The starting design was a nanobody (VHH) modeled against a bacterial acetyltransferase, lying across a patch of loops and short strands. Binding was predicted throughout, as were the structures, and experiments might show something different.

Target sequence: MATVLIEKRATVSQGAHLCAGTHDINDPTHPLVTRPISIGQSAWIAAEAFVGPGVTIARSTVVGARAVVFRDTEEFGVYTGNPAKLVKHRDRASAESTDG

Starting nanobody: QVQLQESGGGLVQPGGSLRLSCAASGSISNIYMEGWYRQAPGKQRELVAAIFDGYLKYYADSVKGRFTISRDNAKNTVYLQMNSLKPEDTAVYYCTAILRYDSDNYWGQGTQVTVSS

Co-folded model of the target and the binder:
């Protein structure tokens, strides 16, 4: 249905919704319209999170459980809430070692 | 820079219908998302329906087939047609807008929808 790019070691947990689909049901002459989602290297999309069309999840981002993300994220950022907000940055050394 | 004004809430019997309107004014350019959230007492806010880029539509599973989101570009107004309403739909409904190049999210004041017999 839609293009999602998932980079190395990224995790997409159960129930996560990556909303990149094409839903132009009112114009059968307009072909597939996609807003690709990109999930960066070692990013973690927790359970039941939602990522909106065209959003880039930067490397080593954590999207918390049930968080709803409508904007591109910062590397190593931790995002929670609905709509999601940056709440802190991960320690770069720790995050990269666990990516391993 | 964007002001959102909601209308159309009220009291309705189960099985009934309501249409919510969200009129937008101000600097309305580069819209990423227009949508409706709802929050019932004691519950977390949930995304009900959204239009992305003016055409790509999303509906929460709990409202699919009953609710329809649409946009009138001439009036800069987003609608939520709510059919087959259930008591579980009782909540304050908020319209919201997210612009591509603005770090703020914009919200309406909220309109109460009450579904009871």
């Amino acid at each position: 249905m839609a293009t999602v790019l998932i980079e190395k070691r990224a995790t997409v947990s159960q129930g996560a919704h990556l909303c990149a689909g094409t839903h132009d049901i009112n114009d059968p002459t307009h072909p597939l319209v996609t807003r690709p989602i990109s999930i960066g290297q070692s990013a973690w999309i927790a359970a039941e999170a939602f990522v909106g069309p065209g959003v880039t999840i930067a490397r080593s981002t954590v999207v918390g459980a049930r968080a709803v993300v409508f904007r591109d994220t910062e590397e190593f950022g931790v995002y929670t809430g609905n709509p999601a907000k940056l709440v802190k940055h991960r320690d770069r050394a720790s995050a990269e070692s666990t990516d391993g | 820079q964007v002001q959102l004004q909601e209308s159309g809430g009220g009291l309705v019997q189960p099985g009934g219908s309501l249409r919510l309107s969200c009129a937008a004014s101000g600097s309305i350019s580069n819209i990423y998302m227009e949508g409706w959230y709802r929050q019932a007492p004691g519950k977390q806010r949930e995304l009900v329906a959204a239009i992305f880029d003016g055409y790509l539509k999303y509906y929460a599973d709990s409202v699919k087939g009953r609710f329809t989101i649409s946009r009138d570009n001439a009036k800069n107004t987003v609608y939520l047609q709510m059919n087959s309403l259930k008591p579980e739909d009782t909540a304050v409904y908020y319209c919201t807008a997210i612009l591509r190049y603005d770090s703020d999210n914009y919200w309406g004041q909220g309109t109460q929808v009450t579904v009871s017999s």

Numbering ran sequentially along each chain, with no antibody scheme. In CDR1, Tyr32 hydrogen-bonded to the backbone of target Pro53 and packed against that proline and target Phe70. Binder Met33, Phe52 and Ile98 also rested on Phe70. CDR2 covered target Gly21, Val33, Arg35, Phe50 and Pro53, while CDR3 hydrogen-bonded to target Arg71. Framework residues Tyr37, Arg45 and Trp107 met the target loop carrying Asn82 and Pro83. This design was the first parent, the best so far against which each mutant was compared.

With Y32D/D102F, the binder likely ranked far below the parent in binding. The mutant had no reliable pose, so its contacts could not be read. Aspartate removed the ring that lay on target Pro53 and Phe70, while phenylalanine added bulk where the CDR3 backbone had bonded to target Arg71. Either could have been responsible.

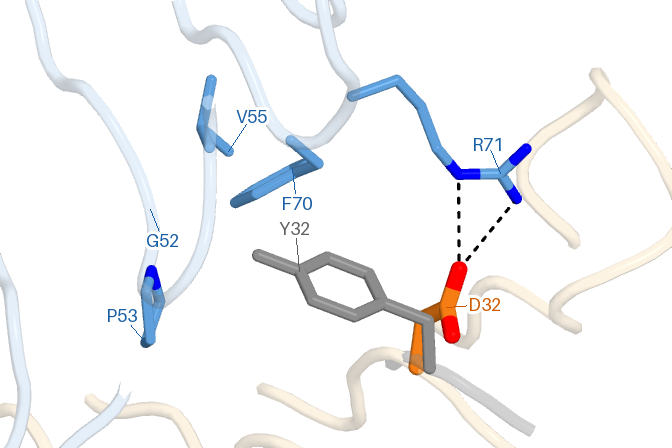
Y32D, with the old side chain in gray, the new one in orange and target residues, including Pro53 and Phe70, in blue. Each close-up shows one of several predicted models, with close polar atoms joined by dashes; some don't hold up in repeat predictions, and the text doesn't count them.

The modeled complex suggested that Y32N/N105G greatly loosened binding. Again the binder could not be placed with confidence. Asparagine was a small, polar substitute for Tyr32, and glycine removed the CDR3 side chain that had hydrogen-bonded to target Arg71. The two effects could not be separated.

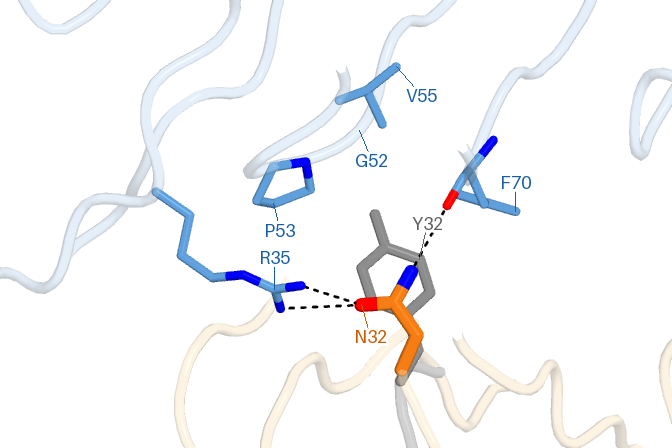
Y32N beside target Gly52, Pro53 and Phe70.

With D53N in place, the binder was predicted to underperform the parent. Asp53 in CDR2 had packed against target Arg35 and formed a salt bridge with it, whereas the similarly shaped but neutral asparagine made no lasting contact. Binder Arg100 also ceased to sit near Arg35, but relief of that repulsion apparently did not make up for the lost ion pair.

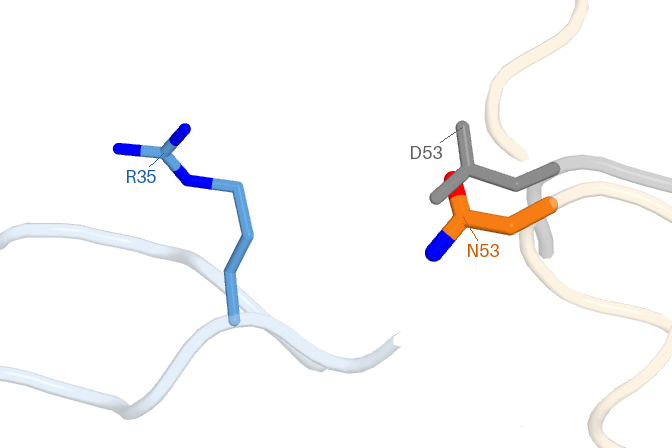
D53N next to target Arg35.

The binder bearing Y32F/L99Y/S103D fell far short of the parent in predicted binding, and no dependable pose emerged. Phenylalanine kept the ring at position 32 but lacked the hydroxyl to bond with the backbone of target Pro53. Leu99 and Ser103 in CDR3 had only grazed target Arg71. The hydroxyl was a plausible suspect, though the CDR3 mutations could also have disturbed their loop.

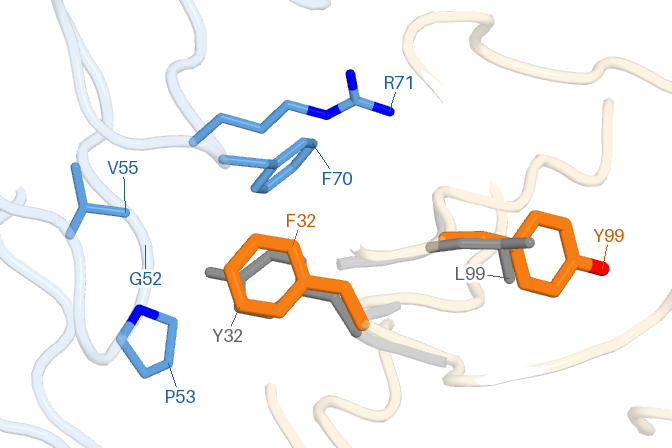
Y32F and L99Y with target Pro53, Phe70 and Arg71.

With I98V, the binder likely ranked alongside the parent in binding. Valine packed on target Phe70 as isoleucine had, so the extra carbon seemed dispensable. The parent was kept.

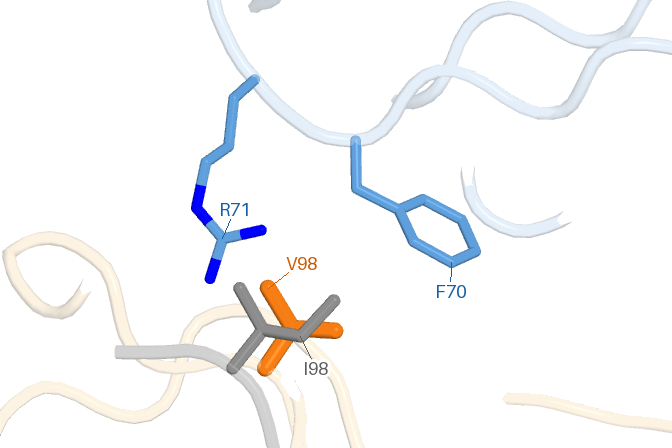
I98V near target Phe70 and Arg71.

The model suggested that D53F/L56I/Y58V left binding about unchanged. In CDR2, Phe53 gave up the salt bridge but packed on target Arg35 and Pro53. Ile56 added target Thr22 to leucine's contacts with Gly21 and Pro53, and Val58 still reached target Phe50. Framework Arg45 lost its backbone hydrogen bond to target Asn82. New packing may have offset the lost polar contacts, and the mutant was not carried forward.

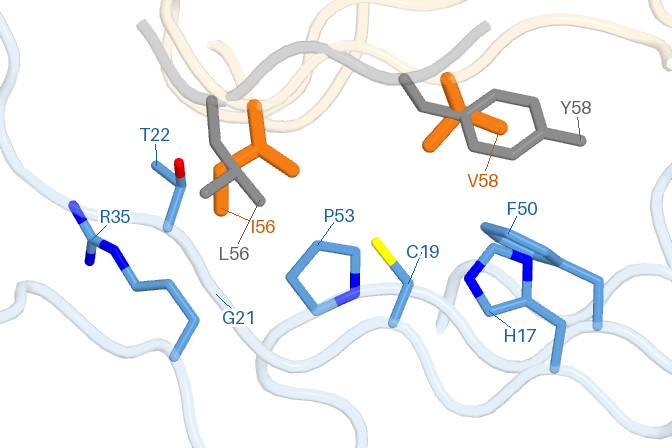
L56I and Y58V among target Gly21, Thr22, Phe50 and Pro53.

With F52Y/L99F/N105S in place, the binder appeared in the model to bind far less well than the parent. Its pose was too uncertain to interpret. Phe52 had sat among target Phe50, Pro53 and Phe70, a nonpolar site where an added hydroxyl might fit poorly. However, the mutant also enlarged Leu99 and shortened the Asn105 side chain that had bonded to target Arg71, so the cause remained open.

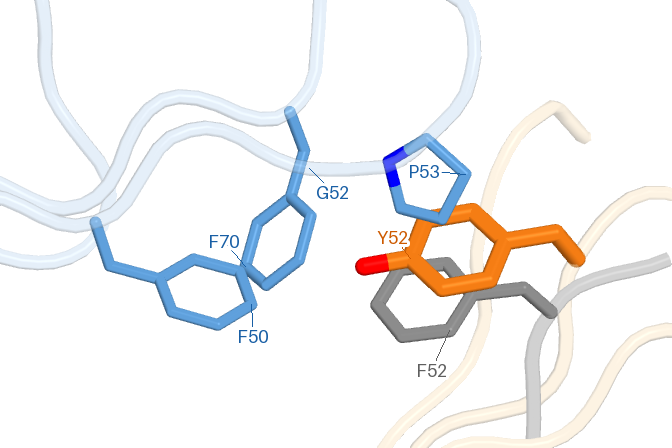
F52Y with target Phe50, Pro53 and Phe70.

The binder bearing I98V/N105D outperformed the parent in predicted binding. Val98 stayed on target Phe70. Where Asn105 had hydrogen-bonded to target Arg71, Asp105 formed salt bridges with both Arg71 and Lys85 and packed against target Pro83. Since I98V alone had been neutral, the gain probably came from placing a negative charge between these basic residues. This mutant became the parent.

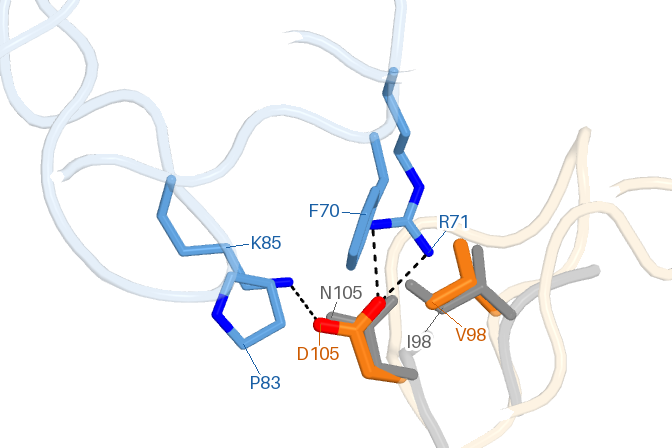
N105D and I98V with target Phe70, Arg71, Pro83 and Lys85.

With Y55L, the binder likely ranked above that parent in binding. Tyr55 in CDR2 had touched target Val33 in the starting design but had no persistent contact in the current parent, and leucine only brushed target Arg35. Binder Tyr58 gained packing on target Cys19. The smaller side chain may have let the loop settle, although the contacts at position 55 explained little. Y55L was carried forward.

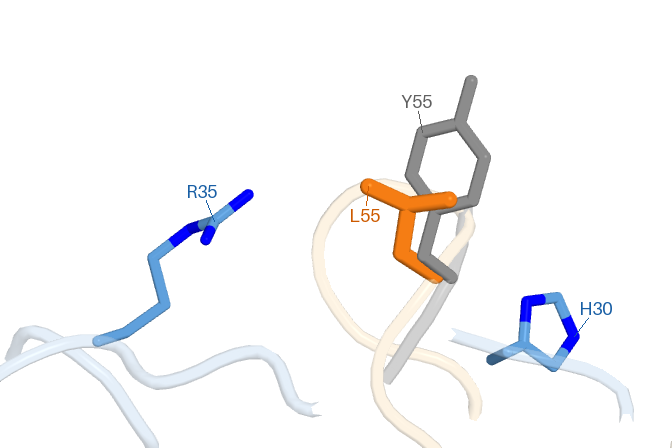
Y55L near target His30 and Arg35.

The modeled complex suggested that L56I made little difference to binding. Leu56 had packed on target Gly21, Val33 and Pro53. Isoleucine kept these and extended to target Thr34 and Arg35, while binder Leu55 came to rest on Val33. The broader contact brought no predicted advantage, and the parent stayed.

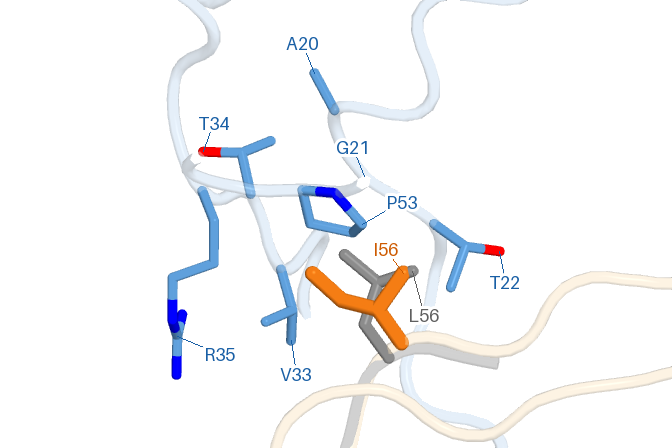
L56I with target Gly21, Val33, Thr34, Arg35 and Pro53.

With S103W in place, the binder was expected to bind less well than the parent. Trp103 in CDR3 kept the backbone hydrogen bond that serine made to target Lys85 and added packing on target Arg71. The contacts did not explain the decline, though the bulky ring might have crowded an arginine already engaged by the loop.

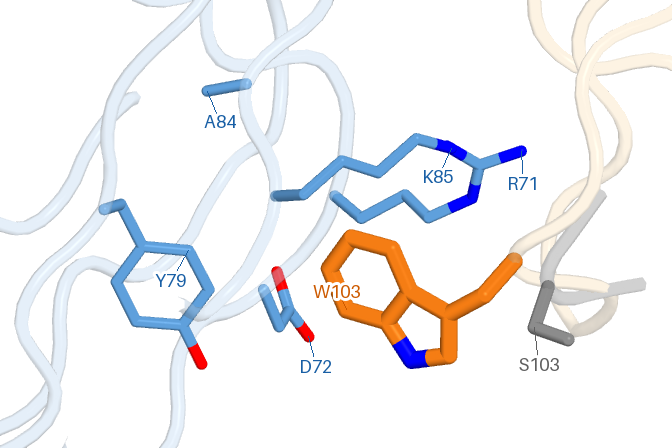
S103W beside target Arg71 and Lys85.

The binder bearing L56I/Y58H/S103K performed like the parent in predicted binding. Ile56 again spread along the target, reaching Thr22, Thr34 and Arg35. His58 held target Phe50 but lost tyrosine's packing on target His17 and Cys19. Lys103 preserved the bond to target Lys85, which ran through the backbone and needed no particular side chain. The mutant was not retained.

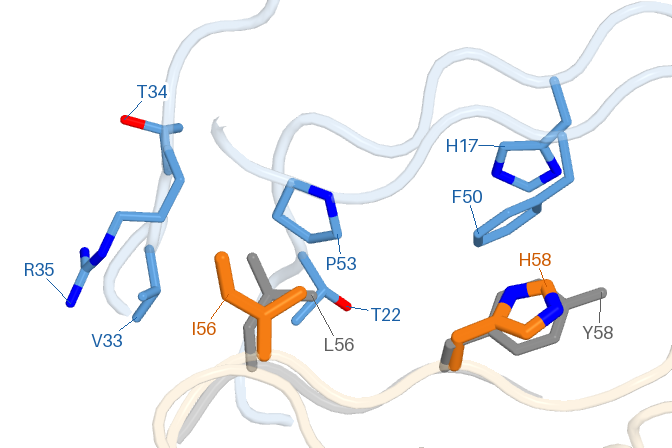
L56I and Y58H with target His17, Val33, Arg35, Phe50 and Pro53.

With Y32N, the binder likely ranked far below the parent in binding. Asparagine hydrogen-bonded to the backbone of target Phe70, but tyrosine's bond to target Pro53 and its packing on both residues were gone. Binder Val98 gained contact with target Arg71, while binder Tyr58 left target Cys19 and binder Ser103 lost its bond to target Lys85. This single mutation implied that Tyr32 helped seat the whole interface.

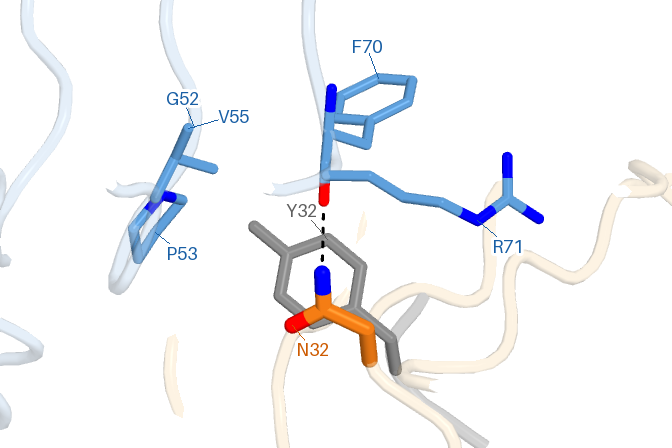
Y32N with target Pro53, Phe70 and Arg71.

The model suggested that L56I/Y58H did not appreciably change binding. Ile56 added target Thr22 and Arg35, and binder Leu55 packed on target Val33, while His58 kept only target Phe50. The similar result with S103K included suggested that lysine had been roughly neutral. The parent was unchanged.

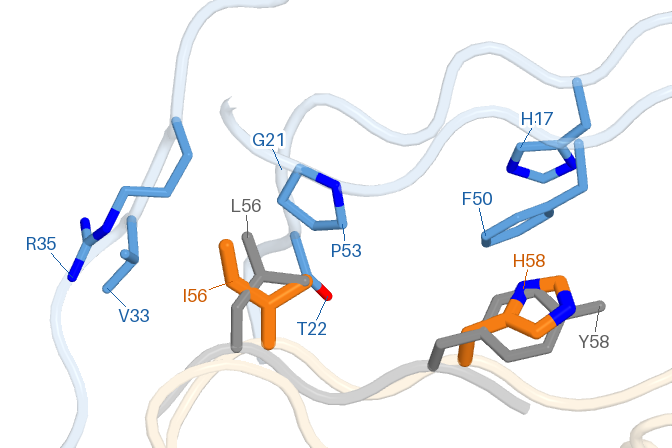
L56I and Y58H with target Thr22, Val33, Arg35 and Phe50.

With K57T in place, the binder appeared to match the parent's predicted binding. Lys57 in CDR2 had made only glancing contact with target Asp24. Thr57 formed a backbone hydrogen bond to target Thr22, and binder Leu56 reached target Arg35. These additions at the edge of the interface seemed to count for little, and K57T was left behind.

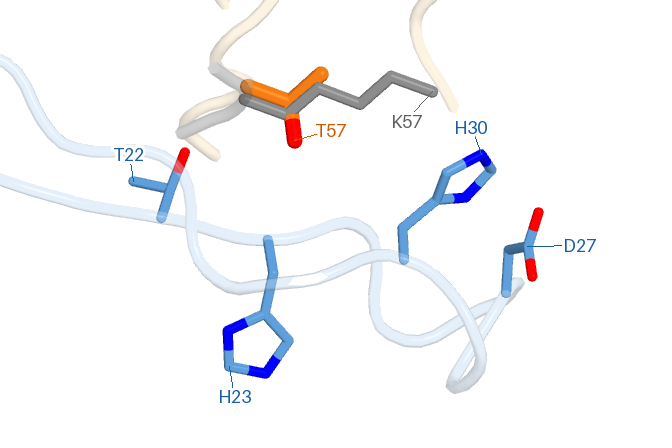
K57T near target Thr22 and His23.

The binder bearing Y32M badly underperformed the parent in predicted binding and had no trustworthy pose. Methionine was hydrophobic but offered neither a flat ring for target Pro53 and Phe70 nor a hydroxyl for the proline's backbone. Together with Y32N, this suggested that neither a nonpolar chain nor a small polar group could replace tyrosine.

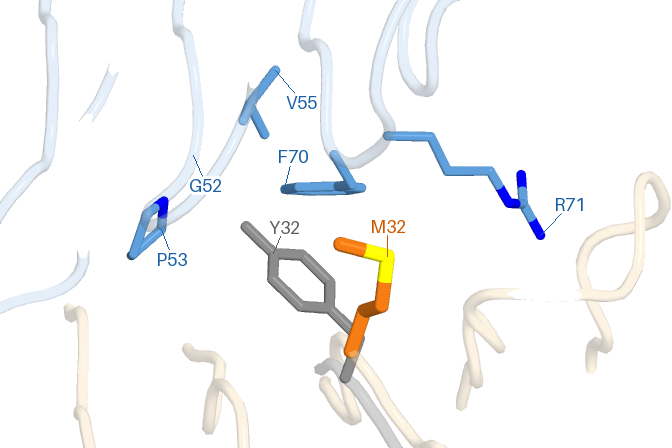
Y32M with target Gly52, Pro53 and Phe70.

With L56I/Y58H/Y101G, the binder likely ranked above the parent in binding. Ile56 packed on target Gly21, Val33, Thr34, Arg35 and Pro53, His58 on target Phe50, and binder Leu55 on target Val33. Because L56I/Y58H had been neutral on the same parent, the comparison pointed to Y101G, at least in this combination. Neither tyrosine nor glycine at this CDR3 position touched the target steadily, so contacts gave no explanation. Glycine may have eased the loop into its bound shape. All three mutations were kept.

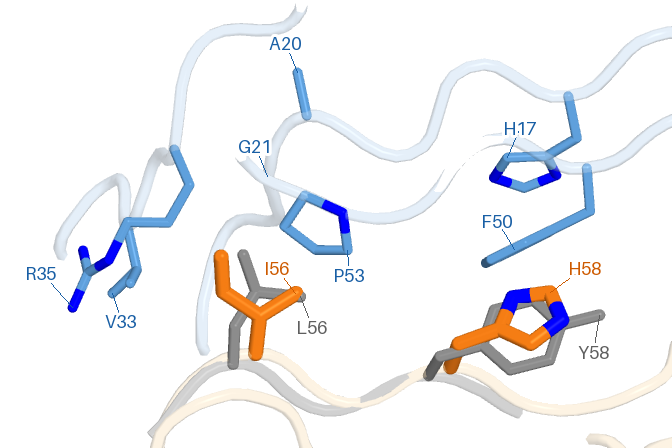
L56I and Y58H with target Gly21, Val33, Arg35, Phe50 and Pro53.

That mutant was the best overall, carrying Y55L/L56I/Y58H/I98V/Y101G/N105D. It had a confidently modeled interface and was predicted to bind far better than the starting design.

Final nanobody: QVQLQESGGGLVQPGGSLRLSCAASGSISNIYMEGWYRQAPGKQRELVAAIFDGLIKHYADSVKGRFTISRDNAKNTVYLQMNSLKPEDTAVYYCTAVLRGDSDDYWGQGTQVTVSS

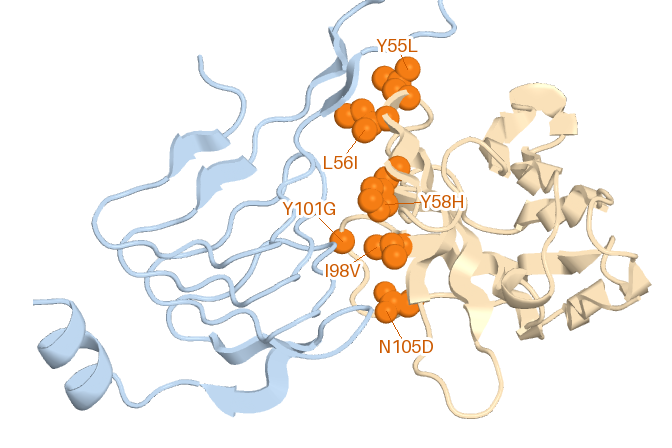
The whole final complex, with the target in pale blue, the binder in pale orange and side chains that differ from the start as orange spheres.

The predictions favored a binder that covered target Phe50, Pro53 and Phe70 with aromatic and aliphatic side chains. Tyrosine at binder position 32 supplied both packing and a hydrogen bond, and every mutant lacking it fared far worse. Binder Phe52, Met33 and either valine or isoleucine at 98 completed that patch. The target's basic residues favored acidic partners, with binder Asp105 between Arg71 and Lys85 and binder Asp53 against Arg35. Backbone bonds from binder positions 102 to 104 and framework contacts with target Asn82 and Pro83 persisted in the final model.

Binder position 56 accepted leucine or isoleucine, and 58 accepted several side chains that reached target Phe50. Leucine at 55 and, apparently, glycine at 101 were preferred to tyrosines without steady contacts. The predictions argued against replacing Tyr32, putting asparagine at 53 or tryptophan at 103, and assuming that more contact would mean tighter binding.